Editing a nanobody against leucine-responsive regulatory protein

Target, leucine-responsive regulatory protein: MDIDDIDRAILKALQKNGRITNADLAETVGLSPSACSRRLDILEKSGVIEGYTARISPEALGYKMVAIVQISLSGQFARTLAEFEEAVKRCPNIIVCYMVSGVYDYTLRVAAKDLKDYERIHRDWLSALPHVVQINSSFALRPIIERINVGID

Starting nanobody: QVQLVESGGGVVQAGGSLRLSCAASGSTLPIDRMAWYRQAPGNVRRLVAAISRDGITINYEDSVRGRFTISRDNAENTVSLQMNSLKPEDTAIYYCNVEIVDDARGTWTESWGQGTQVTVSS

Here is the predicted structure of the unmutated complex.
């Protein structure tokens, strides 16, 4: 699917305000409400827009720390990876997980309320993850940038 | 990069004893907590015993308290697990574990060895 300049303007407006009304969006991008609605429907059905969600403050929910965790596994066989990944999905405190290149196999971001909570998560979840041979934890001191989307020209 | 070498596993009759040993090498920092974990078939890996750097704080899983004794030798960077009165339920792969806290970098690293099999036959 090709994304034109009008589509890019729609996407930019949605990045700033996901609750923008169709009327305001149409006005912002210079379309009639019906033309805007048709373009938006295409962007949603094509998967260019993956969905809508609220950004919720972790601090408002009592989450005061994020650990950046690097994991090494005992092997690289498909079953080994699958078992680890399924266990990761079951831990609600793991908010990001990537398989990575380099000296580690996975990187995680773990949200915790405080250090005592992180020690509990580490003991109960991280240490129990299958096939793990090394866990390296460092702690995010303050967020500088936490973007969900890439920039749109 | 810490290397952990476990030894002492094997097959033993119920009621018998085994002594596991683990040598840690390759760390430029002192090793903080040392521990043994075990993993029975179909289960998650769980802590069995842990010992603090100064040897004063020692923790055991309830099922092994009174039967297992953890000790460490800081001069040799070794941790040992004396396992007495072994039961078939103790059958598992036993993993050596070390924790290193790098205060200068503010990081926490935990490493496990490759494991040694302990099999207790009835």
């Amino acid at each position: 699917m090709d994304i034109d300049d009008i589509d890019r303007a729609i996407l930019k407006a949605l990045q700033k305000n996901g609750r923008i009304t169709n009327a305001d969006l149409a006005e912002t991008v210079g379309l009639s409400p019906s033309a805007c609605s048709r373009r938006l429907d295409i962007l949603e059905k094509s998967g260019v827009i993956e969905g809508y969600t609220a950004r919720i403050s972790p601090e408002a929910l009592g989450y005061k720390m994020v650990a950046i965790v690097q994991i090494s596994l005992s092997g690289q066989f498909a079953r080994t990876l699958a078992e680890f990944e399924e266990a990761v999905k079951r831990c609600p405190n793991i908010i990001v997980c990537y398989m990575v290149s380099g000296v580690y196999d996975y990187t995680l971001r773990v949200a915790a309320k405080d250090l005592k909570d992180y020690e509990r998560i580490h003991r109960d979840w991280l240490s129990a993850l299958p096939h793990v041979v090394q866990i390296n934890s460092s702690f995010a001191l303050r967020p500088i940038i936490e973007r969900i989307n890439v920039g749109i020209d | 990069q810490v290397q952990l070498v476990e030894s002492g596993g094997g097959v033993v009759q119920a009621g018998g004893s085994l002594r596991l040993s683990c040598a840690a090498s390759g760390s430029t920092l002192p090793i903080d907590r040392m521990a043994w974990y075990r993993q029975a078939p179909g289960n998650v890996r769980r802590l069995v015993a842990a010992i603090s750097r100064d040897g004063i704080t020692i923790n055991y899983e309830d099922s092994v308290r009174g039967r297992f004794t953890i000790s460490r030798d800081n001069a040799e960077n070794t941790v040992s697990l004396q396992m007495n009165s072994l039961k078939p339920e103790d059958t598992a792969i036993y993993y050596c574990n070390v924790e290193i806290v790098d205060d200068a970098r503010g990081t926490w690293t935990e490493s496990w060895g490759q494991g040694t099999q302990v099999t207790v036959s009835s």

The site was a target strand and the helical surface beside it. Binder W108 and E110 in CDR3, with framework W112, made backbone hydrogen bonds to target S137, I135 and V133, respectively, as neighbouring strands do in a sheet. Binder framework residues Y37, V44 and R45 met target S127, A128 and V132. Numbering is sequential along each chain, not an antibody scheme. All structures and binding outcomes here were computed, with no experiments behind them.

1. The first candidate combined E110V and S111K. Binder E110 had rested against target H122 and hydrogen-bonded to it, while S111 only grazed target V133 and Q134. Predicted binding was sharply reduced. No reliable pose emerged, so loss of the polar contact with the histidine is just one possible cause.

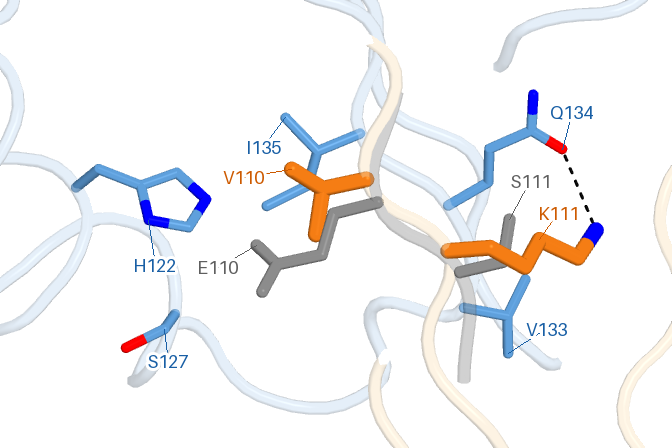
E110V and S111K near target H122, V133 and Q134, with old side chains gray, new ones orange and target residues blue. Dashes in these pictures mark polar contacts in a single prediction; only those that persist from model to model count as bonds in the text.

2. E110K and S111R put positive charges at the same two positions, beside target H122 and Q134. This candidate scored far below the starting design. It could not be placed confidently on the target, and neither edit could be singled out.

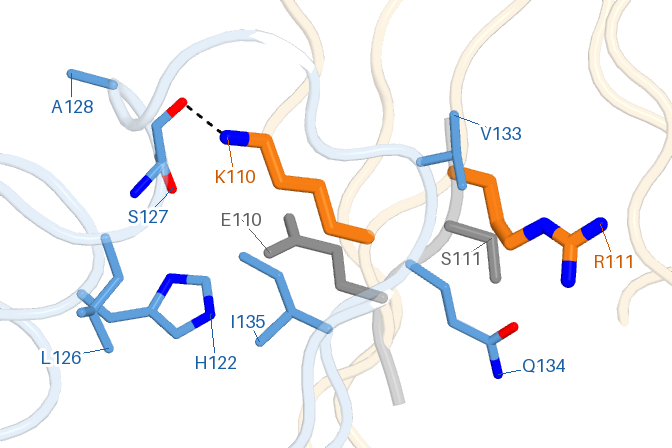
E110K and S111R with target H122, S127, V133 and Q134.

3. E110K was next paired with T107S, which removed a methyl group from the binder threonine lying against target S138. Predicted binding was reduced. Binder S107 only brushed target N136 and S137. K110 kept the backbone pairing and still touched target H122, but its side-chain hydrogen bond went to target S127 instead. Either shift may have been costly.

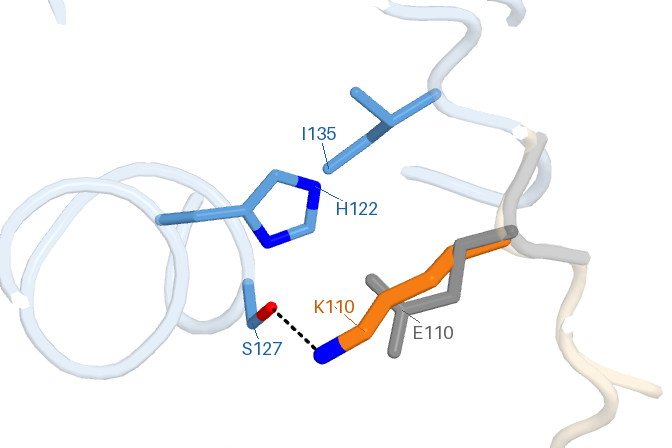
E110K beside target H122, S127 and I135.

4. R33N changed a CDR1 residue with no stable target contact, and T109S trimmed one that leaned on target Q134 and hydrogen-bonded to N136. Predicted binding was essentially unchanged, and the starting design was kept. Binder S109 touched target N136 without the hydrogen bond, suggesting that this bond was dispensable here.

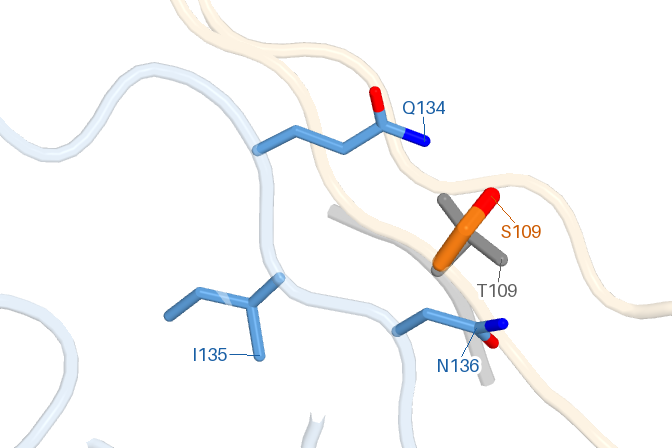
T109S with target Q134, I135 and N136.

5. T109N and S111P altered the two binder residues lying along target V133, Q134 and N136. The pair was predicted to diminish binding greatly, and no dependable pose resulted. Proline restricts the backbone and lacks an amide hydrogen, so it may have distorted the pairing strand, though the asparagine could also have contributed.

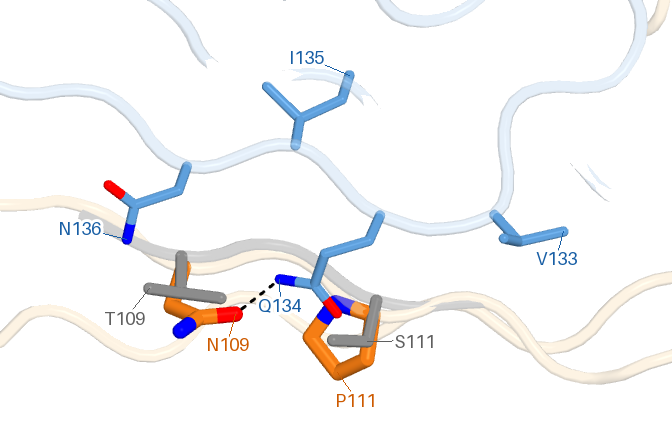
T109N and S111P along target V133 to N136.

6. S52G in CDR2 and D103R in CDR3 replaced residues that made no consistent contact with the target. The candidate scored about level with the start and was not carried forward. Neither new residue engaged the target, which probably explains the lack of effect.

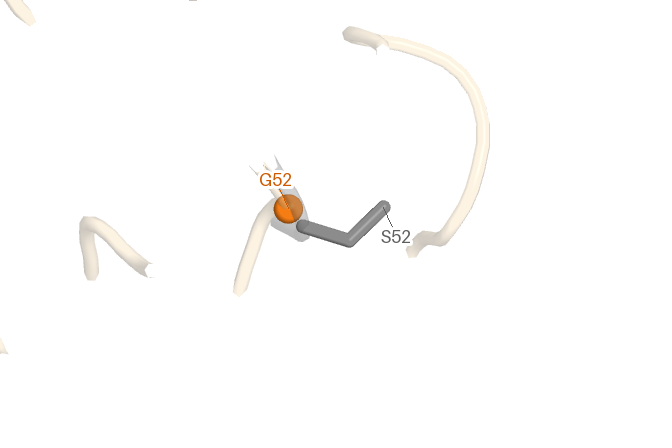
S52G, with no target residue close enough to be drawn.

7. T109N and E110L replaced the binder's hydrogen-bond partners for target N136 and H122. Predicted binding fell steeply, leaving no trustworthy pose to inspect. Leucine's side chain cannot hydrogen-bond to histidine, which offers one explanation, but T109N was also present in candidate 5 and could share the blame.

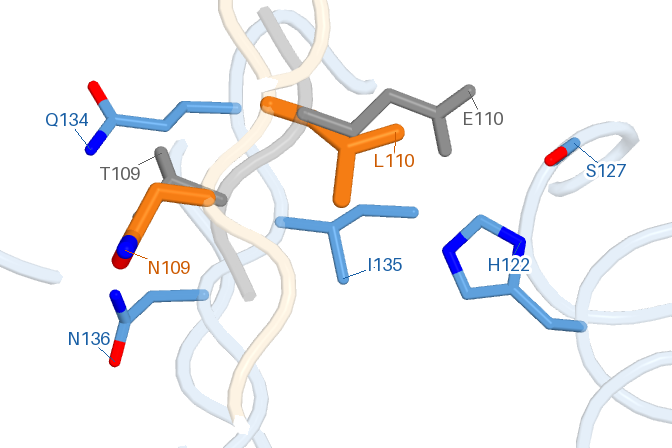
E110L and T109N laid onto the earlier design's pose, near target H122, Q134 and N136.

8. W108D exchanged the tryptophan resting on target Y118 and H122 for a small acid, while T109Q lengthened the side chain beside target Q134 and N136. The result scored far below the start. Its placement was uncertain, but losing a broad aromatic surface against the helix is a plausible cause.

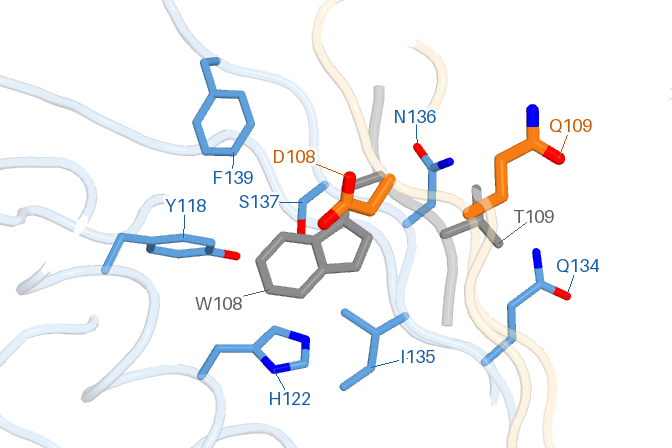
W108D and T109Q laid onto the earlier design's pose, near target Y118, H122, Q134 and N136.

9. T109Y put a ring at the position touching target Q134 and N136, and S111G removed the side chain that skimmed target V133 and Q134. Predicted binding was about the same, so the start remained the best design so far. Binder Y109 lay against target Q134 without bonding to N136, G111 stayed in marginal contact, and V44 lost its contact with target A128. Position 109 apparently had room for bulk.

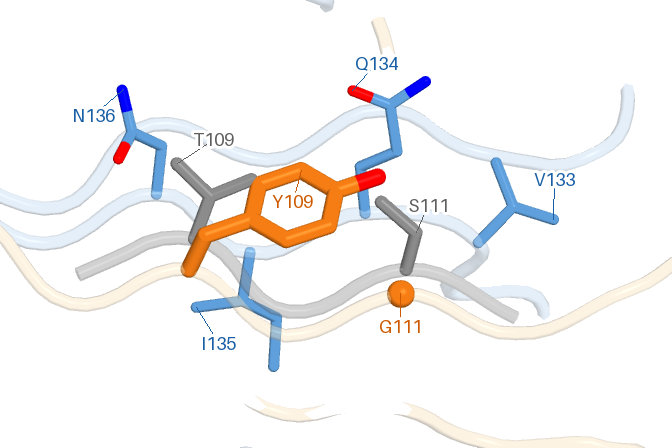
T109Y and S111G along target V133 to N136.

10. R33E reversed a CDR1 charge with no lasting target contact, and E110N gave target H122 a shorter, neutral partner. Predicted binding was improved, making this the best design so far, and both edits were carried forward. Binder N110 kept the glutamate's contacts, while E33 still had no steady partner. Elsewhere, binder R45 gained a hydrogen bond to the backbone of target S127, and W108 traded contact with target H122 for L115 and F139. The smaller amide may have let the tryptophan settle among hydrophobic residues, although a charge effect from R33E cannot be excluded.

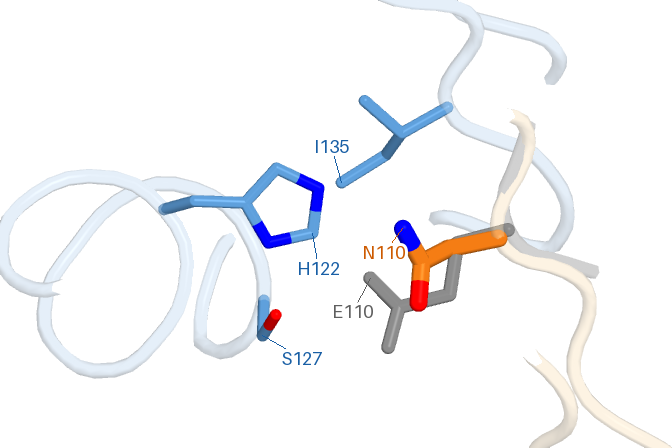
E110N beside target H122, S127 and I135.

11. On this new background came T107N and W108R. Binder T107 had touched target S138, and W108 had nestled among target L115, Y118, E119 and F139. Predicted binding was greatly reduced. The nanobody was modelled at a different site, with N107 grazing target D2 and I42, and R108 against target I42 and the like-charged R38. As in candidate 8, removing the tryptophan probably took away an anchor.

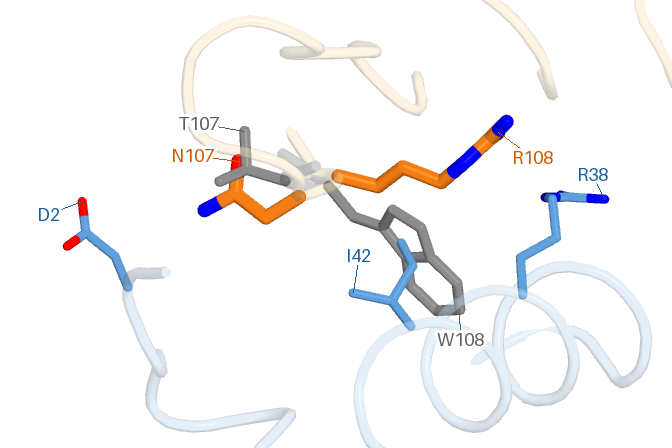
W108R and T107N near target D2, R38 and I42, with the old binder laid onto the new pose.

12. T109S and S111G shrank the binder side chains along target V133, Q134 and N136. The candidate scored far below the best design so far and yielded no reliable pose. Each edit had been tolerated in another pairing, in candidates 4 and 9. Together they may have left the strand too flexible, though the background had also changed.

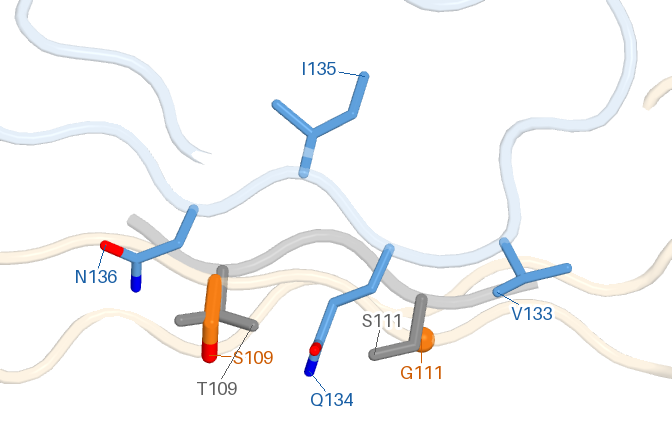
T109S and S111G laid onto the earlier design's pose, along target V133 to N136.

13. T107R replaced the threonine against target S138, and N110D turned the amide bonded to target H122 into an acid. A large drop in predicted binding followed. Yet binder R107 hydrogen-bonded to target S138, and D110 retained all the asparagine's interactions. The contacts do not explain this result.

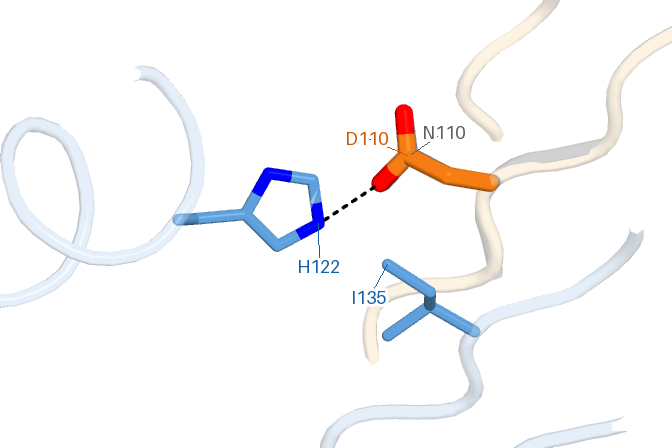
N110D with target H122 and I135.

14. T107Q and N110W enlarged the same binder neighbours of target S138 and H122. These edits were predicted to diminish binding severely. The pose changed, putting binder W110 against target I6, L31, A35 and R39 and leaving Q107 without a stable contact. Tryptophan may have been too large for the space beside the histidine.

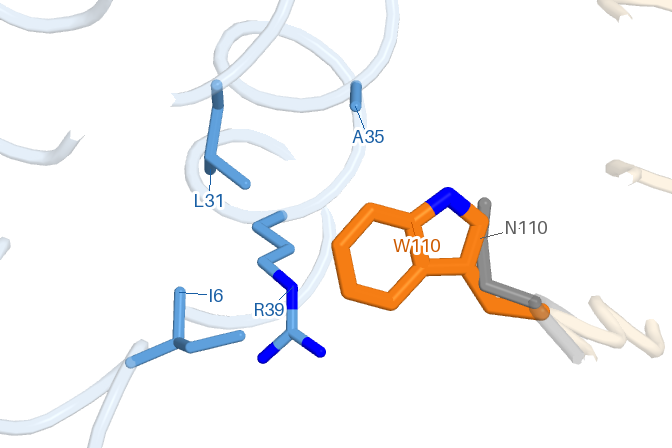
N110W near target I6, L31, A35 and R39, with the old binder laid onto the new pose.

15. G106R added a long, charged side chain where glycine had lightly touched target S137 and F139, and N110E restored the original partner of target H122. Predicted binding was much reduced, and no convincing pose was found. Glutamate had been compatible with the starting pose, which casts suspicion on the arginine, but it had not been tested alone alongside binder E33.

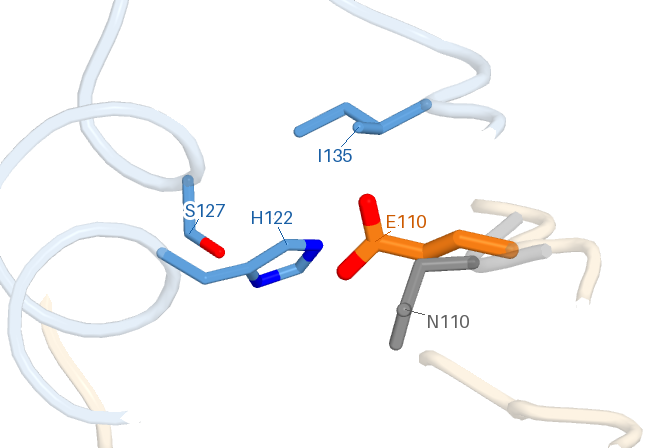
N110E laid onto the earlier design's pose, near target H122, S127 and I135.

16. V101K changed a CDR3 valine with no regular target contact, and G106F replaced the glycine that brushed target S137 and F139. The pair was predicted to boost binding, and both edits were kept. Binder K101 formed a salt bridge with target E119, while F106 lay against target F139. Complementary charge and aromatic packing may both have helped, but their contributions were not separated.

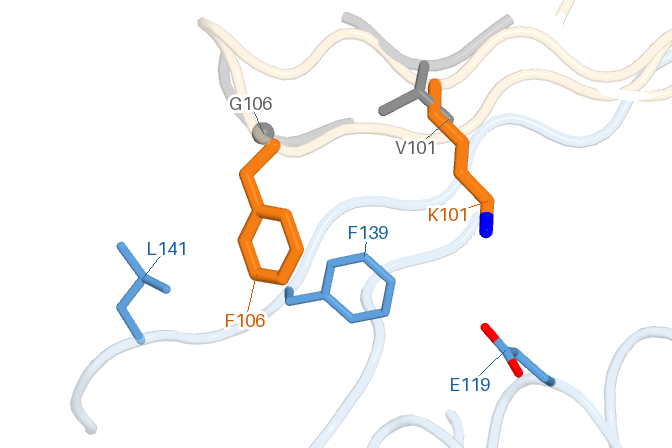
G106F and V101K with target E119, F139 and L141.

Candidate 16 was the best design overall. It carried R33E, V101K, G106F and E110N, had a confidently modelled interface, and scored far above the start in predicted binding.

Final nanobody: QVQLVESGGGVVQAGGSLRLSCAASGSTLPIDEMAWYRQAPGNVRRLVAAISRDGITINYEDSVRGRFTISRDNAENTVSLQMNSLKPEDTAIYYCNVEIKDDARFTWTNSWGQGTQVTVSS

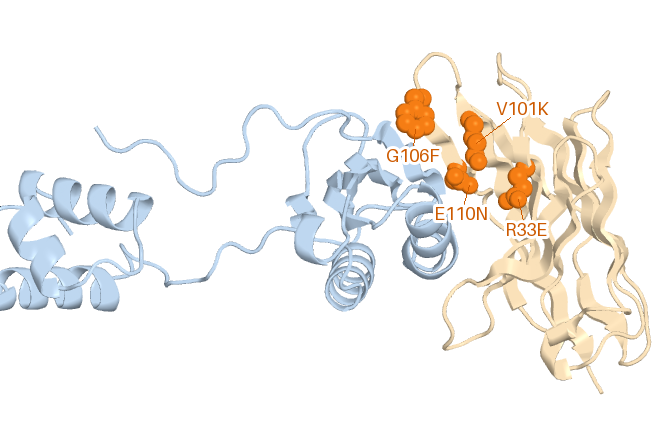
The whole final complex, with the target pale blue, the binder pale orange and side chains that differ from the start as orange spheres.

For this target, the predictions favor a binder that pairs its backbone with target V133, I135 and S137 through positions 112, 110 and 108, supported by framework Y37, V44 and R45. They favor tryptophan at 108 against target L115, Y118 and F139, and a hydrogen-bond partner for target H122 at 110, where the best designs had asparagine. A positive side chain at 101 for target E119 and an aromatic one at 106 for target F139 were favored as a pair. Binder W112 touched several target residues but was never varied.

The safest choices at binder 107, 109 and 111 appear to be the original threonine, threonine and serine. Every candidate that altered 107 scored lower, and the other two tolerated change only in some combinations. The predictions argue against charged replacements at 108, hydrophobic or positive residues at 110, and edits likely to kink or loosen the pairing strand. Because every candidate carried two edits, these preferences for individual positions remain inferences.